The binder covers a patch of short strands and loops on a bacterial carboxypeptidase-like regulatory domain-containing protein, a surface that mixes oily side chains with glycines, serines and aspartates.

Target: MLCITALSMTLVQAQERTYSGVVKGSDGQPIIGASVEVVGTTVGTSTGLDGDYTIKANQGSKIKFSFLGTKSVTVTAGGSTTINVTLEDDAMGLDEVVVVAFGSTKKKDLTG

Starting binder, a 68-residue helical minibinder: SEIMALMYALEALLYAPGDKEKETIAVVQALFRQKPHATKEQIREIRRLIREVRRALKERRAARAANQ

Modelled complex:
Amino acid sequence: MLCITALSMTLVQAQERTYSGVVKGSDGQPIIGASVEVVGTTVGTSTGLDGDYTIKANQGSKIKFSFLGTKSVTVTAGGSTTINVTLEDDAMGLDEVVVVAFGSTKKKDLTG
Amino acid sequence: SEIMALMYALEALLYAPGDKEKETIAVVQALFRQKPHATKEQIREIRRLIREVRRALKERRAARAANQ
């Protein structure tokens, strides 16, 4: 019986794609200087003035988004090339300060 | 300190002449990449500065486009 060398080699073909989008903070504000990195590689970029970024990654790769004072978010690069991310504050928020100062009172009046 | 340098760079971007905007943005990005340590107050101030910078640059770019 011959060993079939036609086993093969279906190498998983990496489908490199250009992913883009906007990174925002929890207040909806675009974030300049957020880090966008492909996990396990040295590929990375920074967001621009409007929170915008462009990065090349193979489909199926993990892309990590991080910014000063926020929790990092990791997203799998999928078929859609637009990835928009909102980063949540990491233990450093205006909400934390306000809650401590008031205890229980919340808000708001509401005529509406 | 690193966080003060970042805040100075954001202030510089706020008032940057048009021919210095790209360079100053790159400096801001590089300083953020260093992941400087910041207090809650400093992070809040940085978020405020980012908002002001975006507003100011959009206004200047709009004015420049209108004059062409």
């Amino acid at each position: 019986m011959l060993c079939i060398t036609a086993l093969s080699m279906t190498l998983v073909q990496a489908q490199e794609r250009t992913y883009s989008g906007v990174v925002k903070g929890s207040d909806g504000q675009p974030i300049i200087g957020a880090s966008v990195e492909v996990v396990g590689t040295t590929v990375g970029t920074s967001t621009g003035l409007d929170g915008d970024y462009t990065i090349k990654a193979n489909q199926g790769s993990k892309i990590k988004f991080s910014f000063l004072g926020t929790k990092s978010v990791t997203v799998t690069a999928g078929g859609s090339t637009t990835i928009n991310v909102t980063l949540e504050d990491d233990a450093m928020g205006l909400d934390e300060v306000v809650v401590v100062a008031f205890g229980s009172t919340k808000k708001k009046d509401l005529t509406g | 300190s690193e966080i003060m340098a970042l805040m100075y760079a954001l202030e510089a971007l706020l008032y940057a002449p048009g021919d210095k905007e790209k360079e100053t943005i790159a400096v801001v990005q590089a300083l953020f990449r260093q992941k400087p340590h910041a207090t809650k107050e400093q992070i809040r101030e940085i978020r405020r500065l980012i908002r002001e910078v975006r507003r100011a640059l959009k206004e200047r770019r709009a004015a420049r486009a209108a004059n062409q």

All structures and outcomes here come from computation, and none is measured. Each design changes the parent, meaning the best binder so far.

## Design 1: V28 and F32

In the binder's second helix, V28 rests on target I32, and F32 on target I32, G33 and F67. True or false: V28→I + F32→M would boost predicted affinity.

Result: False; predicted affinity drops sharply, and no reliable pose emerges. This design cannot separate the two changes.

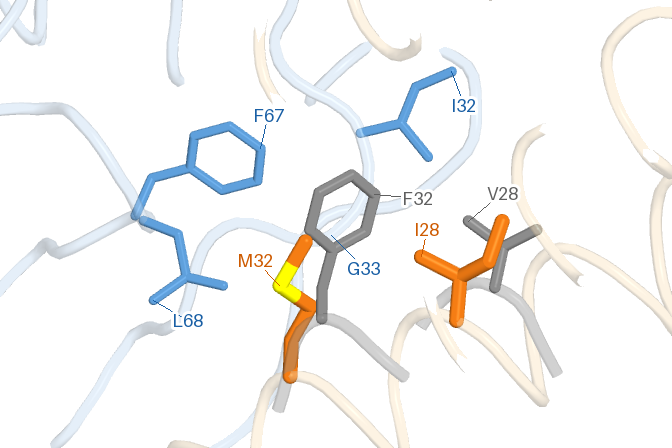
V28→I + F32→M near target I32, G33, F67 and L68, with old side chains gray, new ones orange and target residues blue. The close-ups each come from a single predicted structure, whose polar contacts are dashed; the text goes by what most predictions agree on, which may be fewer bonds.

## Design 2: F32

If only F32→M were made, removing the ring that lies against target I32, G33 and F67, would you expect a stronger or weaker binder?

Result: Much weaker, by prediction, with no dependable placement. In this parent, flexible methionine probably cannot replace the ring's broad face.

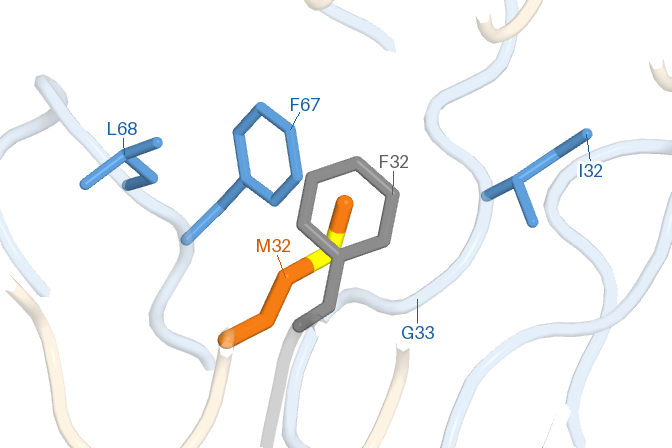
F32→M near target I32, G33, F67 and L68.

## Design 3: V28

How does V28→I alone, enlarging the side chain against target I32, compare with the parent?

Result: It falls short in predicted affinity. I28 only grazes target I32. Binder I25 gains target L49, but binder R47 and R51 lose their salt bridges to target D27. The extra carbon may nudge the helices out of place.

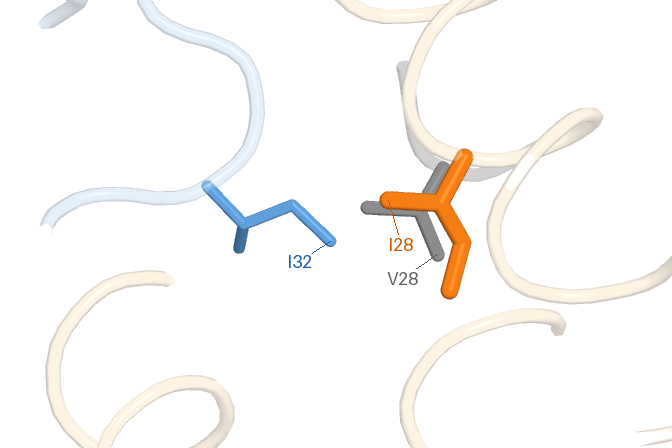
V28→I beside target I32.

## Design 4: I50

Binder I50, in the third helix, also leans on target I32. Does I50→T loosen the modelled hold?

Result: Yes, the predicted hold is reduced. T50 hardly reaches target I32, and neighboring polar contacts disappear. Smaller, polar threonine likely covers this oily spot poorly in the current pose.

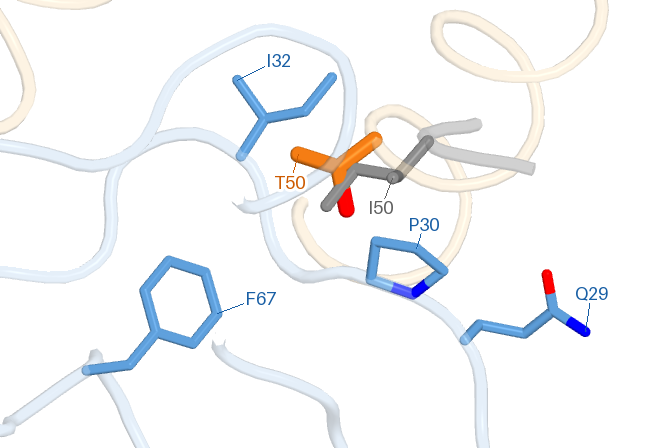
I50→T near target Q29, P30, I32 and F67.

## Design 5: K35

Second-helix K35 just brushes target S35 and S66. Good or bad for predicted binding: K35→Q, which removes its charge?

Result: Very bad; the predicted complex becomes uncertain. Such faint contacts do not explain so large a loss.

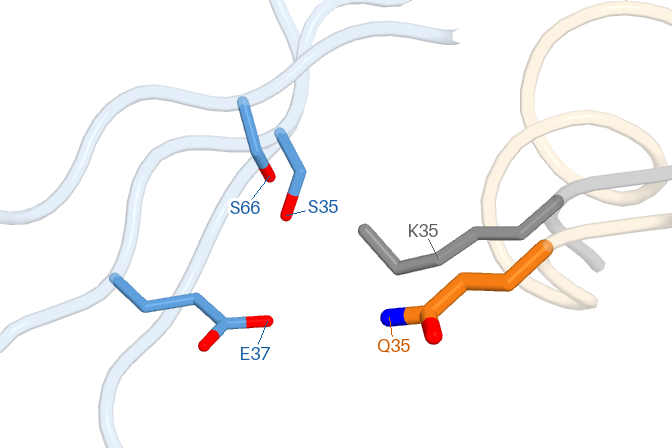
K35→Q near target S35, E37 and S66.

## Design 6: R47 and R54

In the third helix, R47 forms salt bridges with target D27 and D89. Binder R54 touches target P30, hydrogen-bonds to the L49 backbone and pairs with D50. True or false: R47→Q + R54→P would raise predicted affinity.

Result: False; predicted affinity plunges, leaving no trustworthy pose. Both charges go, and proline tends to break helices, so either change could contribute.

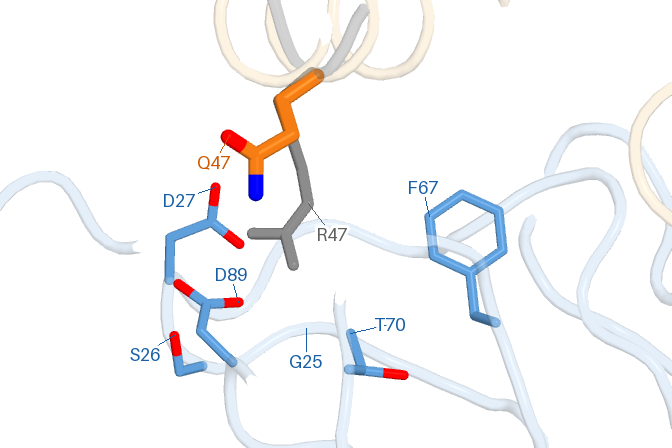
R47→Q, laid onto the parent's pose, near target D27, F67, T70 and D89.

## Design 7: L6 and A38

First-helix L6 grazes target L68, while the binder's loop residue A38 sits against it. Would L6→M + A38→V give a stronger or weaker binder?

Result: Far weaker in the prediction, with no settled pose. Branched valine might suit the loop poorly, but neither change is tested alone.

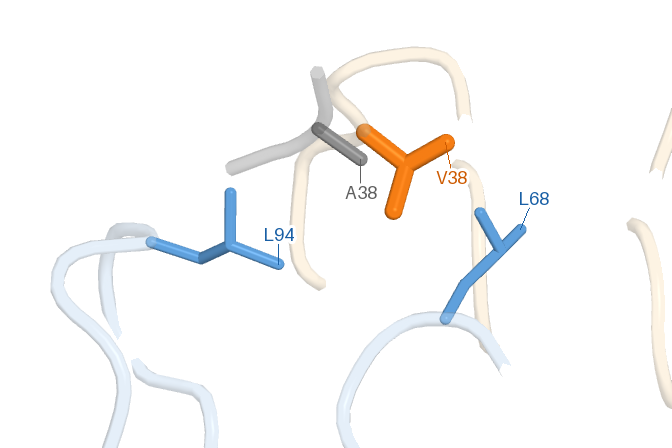
A38→V near target L68 and L94.

## Design 8: Q34

Second-helix Q34 has no lasting contact with the target. How does Q34→L compare with the parent?

Result: It far outperforms the parent in predicted affinity and replaces it. L34 makes no consistent contact either, but the pose shifts. Binder E21 now hydrogen-bonds to the target L49 backbone, binder T24 meets target I32, and binder F32 leaves target I32 and G33. The effect looks indirect, perhaps because leucine stabilizes the helix or its packing.

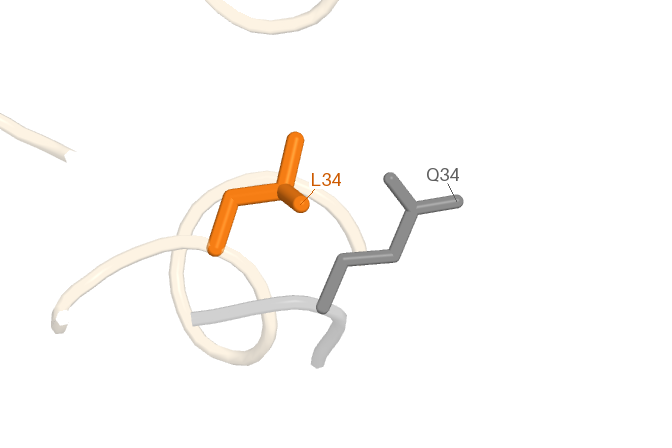
Q34→L, with the old binder laid onto the new pose and no target residue close enough to draw.

## Design 9: I50 in the shifted pose

Binder I50 now rests on target F67. Does I50→T weaken the modelled hold here?

Result: No, the predicted hold is about the same, and the parent stays. T50 lightly touches target I32 and F67. Compared with design 4, this pose apparently depends less on position 50.

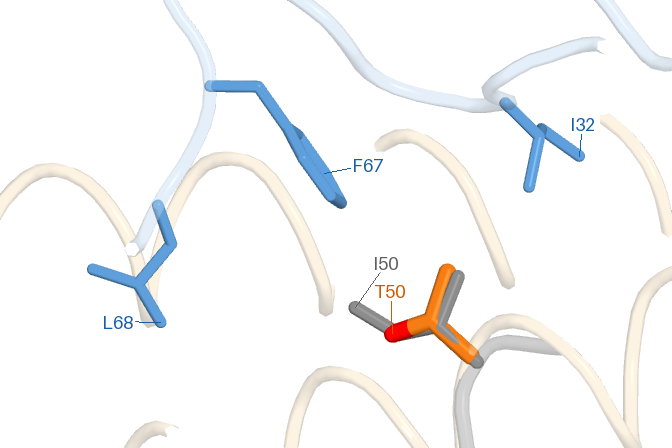
I50→T near target I32, F67 and L68.

## Design 10: L57 and R61

Third-helix L57 and R61 both lie against target L49. Good or bad for predicted binding: L57→W + R61→N?

Result: Very bad, with no credible predicted pose. Tryptophan may crowd target L49, or short asparagine may leave it uncovered.

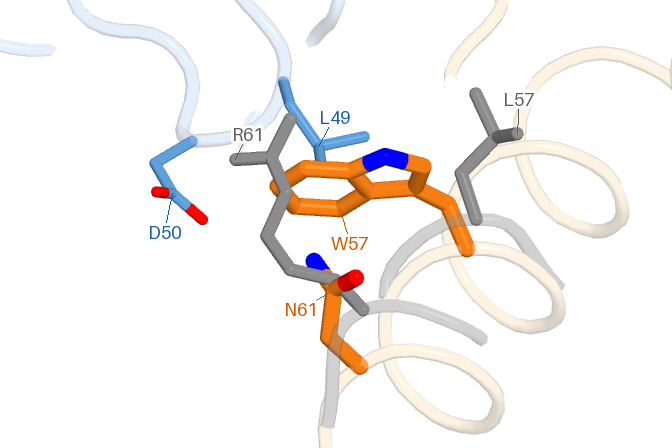
L57→W + R61→N, laid onto the parent's pose, near target L49 and D50.

## Design 11: I25

Second-helix I25 contacts target I32 and G33. True or false: I25→Y would improve predicted affinity.

Result: False; predicted affinity falls steeply. Y25 touches target I32 and G48 and hydrogen-bonds to the L49 backbone, while binder E21 loses its bond there and binder Q29 its bond to target S35. Despite new salt bridges elsewhere, the large ring seems to disrupt more than it adds.

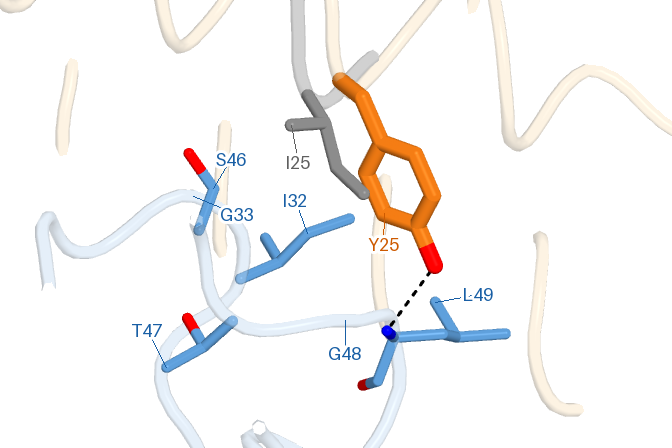
I25→Y near target I32, G33, G48 and L49.

## Design 12: E21

Second-helix E21 lies against target L49 and hydrogen-bonds to its backbone. Would E21→R make a stronger or weaker binder?

Result: Much weaker, as modelled, and its placement is unresolved. Glutamate can accept a hydrogen bond from a backbone NH and arginine's side chain cannot, which may be the reason.

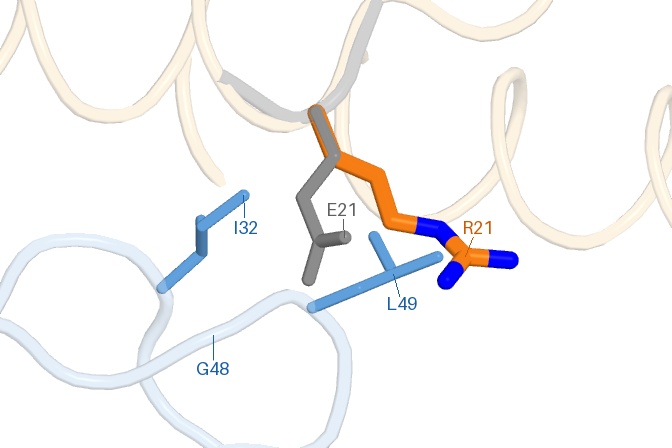
E21→R, laid onto the parent's pose, near target I32, G48 and L49.

## Design 13: V28 in the shifted pose

Binder V28 now sits against target G33. How does V28→W compare with the parent?

Result: It falls far short in predicted affinity, with no convincing pose. Glycine lets the helix approach closely, probably leaving no room for tryptophan.

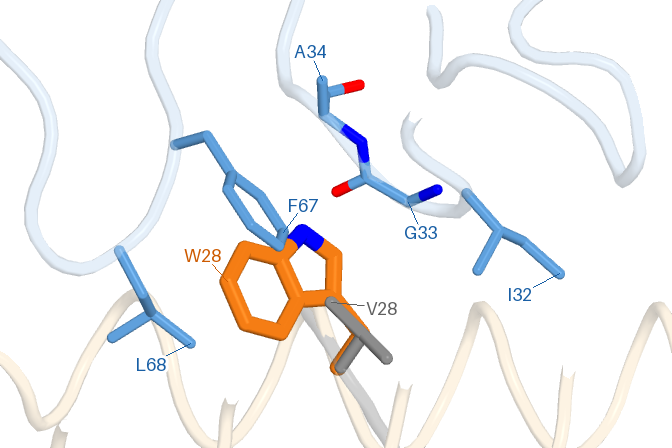
V28→W, laid onto the parent's pose, near target I32, G33, A34, F67 and L68.

## Design 14: I46 and R47

Third-helix I46 skims target L68. Binder R47 touches target F67 and L68, bonds to the L68 and G69 backbone, and pairs with D89. Does I46→V + R47→N reduce the modelled hold?

Result: No, the predicted hold is essentially unchanged, so the parent stays. V46 settles against target L68, and N47 keeps the backbone bond to it. Binder R51 takes over target D89, which may compensate.

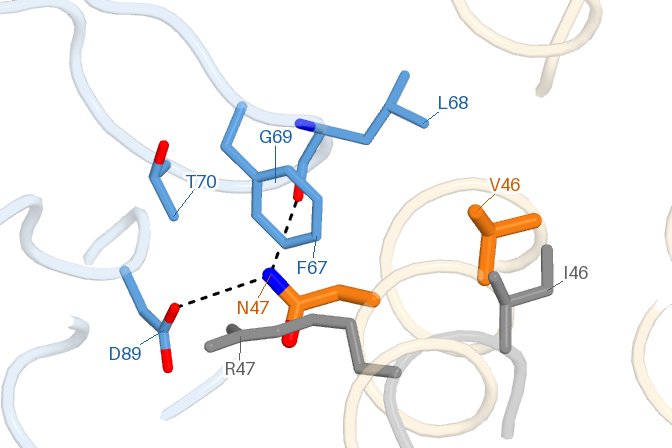
I46→V + R47→N near target F67, L68, G69, T70 and D89.

## Design 15: F32 and A38

Binder F32 now lies on target S66, F67 and L68, while A38 has no regular contact. Good or bad for predicted binding: F32→M + A38→L?

Result: Good; predicted binding improves, and this becomes the parent. M32 contacts target F67 and L68, L38 reaches target L68, and binder Q29 gains a hydrogen bond to target S46. Methionine fared badly in design 2, so the shifted pose or the added leucine may accommodate it. Neither change can take the credit alone.

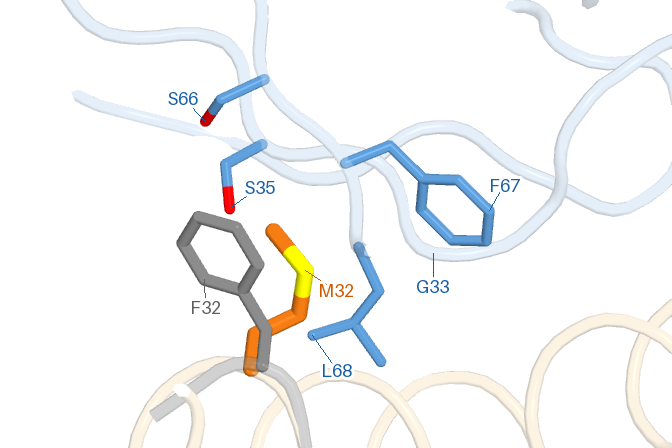
F32→M near target G33, S35, S66, F67 and L68.

## Design 16: K40 and E41

Early in the third helix, K40 grazes target L94 and E41 makes no stable contact. True or false: K40→I + E41→W would boost predicted affinity.

Result: False; predicted affinity stays level, and the parent is kept. I40 nestles against target L94, while W41 finds no steady partner. Oily bulk at this edge seems to add little.

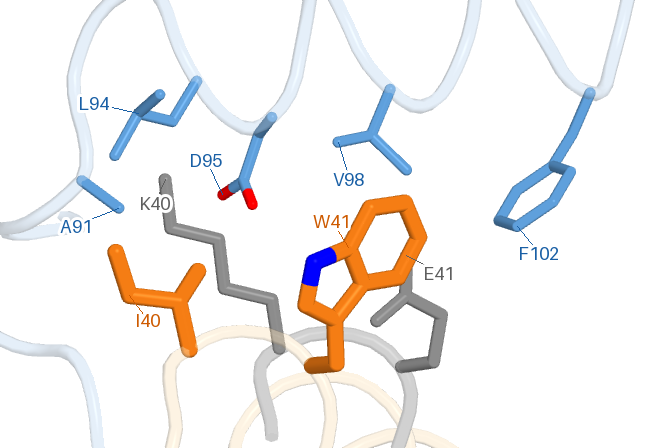
K40→I + E41→W near target A91, L94, D95, V98 and F102.

## Design 17: R54

Binder R54 stretches across target P30, I32 and L49, bonds to the L49 backbone and pairs with D50. Would R54→I give a stronger or weaker binder?

Result: Far weaker, by prediction. I54 still touches target I32 and L49 but loses P30, the hydrogen bond and the salt bridge. Arginine's reach and charged tip likely both matter.

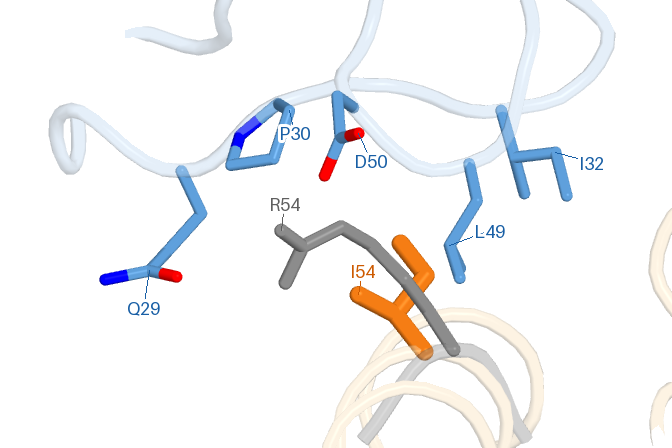
R54→I near target Q29, P30, I32, L49 and D50.

## Design 18: V28 and Q29

Binder V28 rests on target G33, and its neighbor Q29 hydrogen-bonds to target S35, S46 and the G33 backbone. How does V28→N + Q29→Y compare with the parent?

Result: It falls well short in predicted affinity. N28 bonds to the target I32 and G33 backbone, but Y29 merely brushes target S46. Losing glutamine's network is a plausible cause, though the changes are not separated.

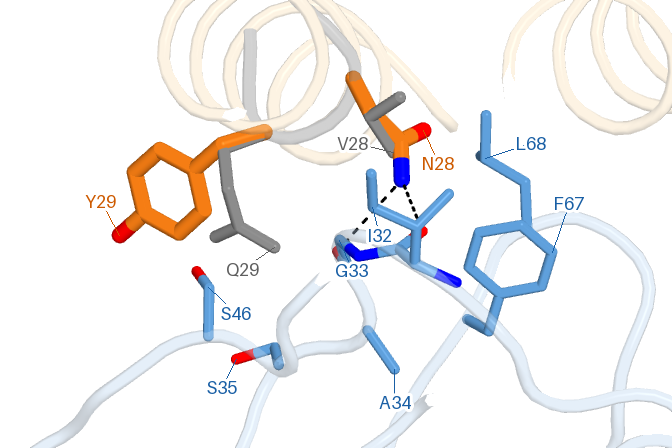
V28→N + Q29→Y, with the old binder laid onto the new pose, near target I32, G33, S35 and S46.

## Design 19: R54 again

Does R54→F, putting a ring where arginine spans target P30, I32, L49 and D50, reduce the modelled hold?

Result: Yes, the predicted hold is reduced, though less than with isoleucine. F54 keeps target P30 and L49, and binder R61 picks up D50. That may partly offset the lost polar contacts.

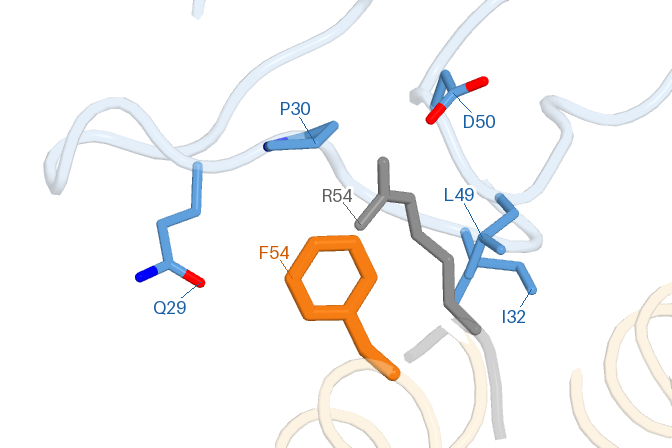
R54→F near target Q29, P30, I32, L49 and D50.

## What this target wants

Design 15 is the best overall. It carries Q34→L + F32→M + A38→L and is predicted to bind far better than the start.

Final binder: SEIMALMYALEALLYAPGDKEKETIAVVQALMRLKPHLTKEQIREIRRLIREVRRALKERRAARAANQ

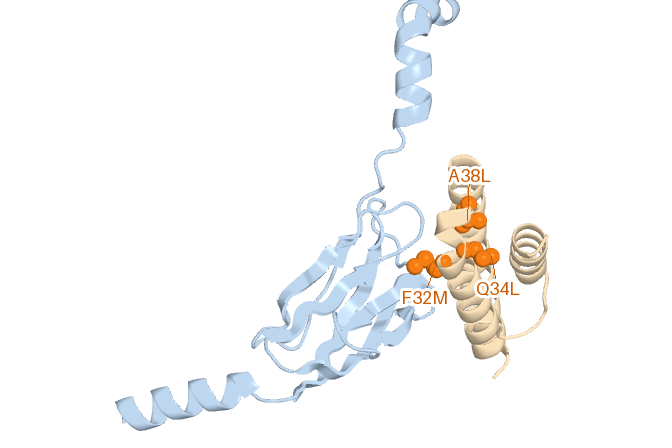
The final complex, target pale blue and binder pale orange, with side chains that differ from the start as orange spheres.

The predictions favor compact oily residues at binder positions 25 and 28, over target I32 and G33, and nonpolar cover for target F67 and L68, supplied here by binder M32, L38, I43 and I50. They also favor leucine at binder position 34, although it lies off the interface.

Around this core, they favor binder E21 at the target L49 backbone, probably binder Q29 at the target's serines, and binder R54 linking target P30, L49 and D50. Binder L57, K58 and R61 complete the cover of target L49. Binder positions 40, 41, 46, 47 and 50 appear more forgiving in the shifted pose.

The predictions disfavor large rings at binder positions 25 and 28, charge reversal at 21, purely oily replacements at 54 and, at least in the starting pose, glutamine at 35. A change judged in one pose may fare differently in another.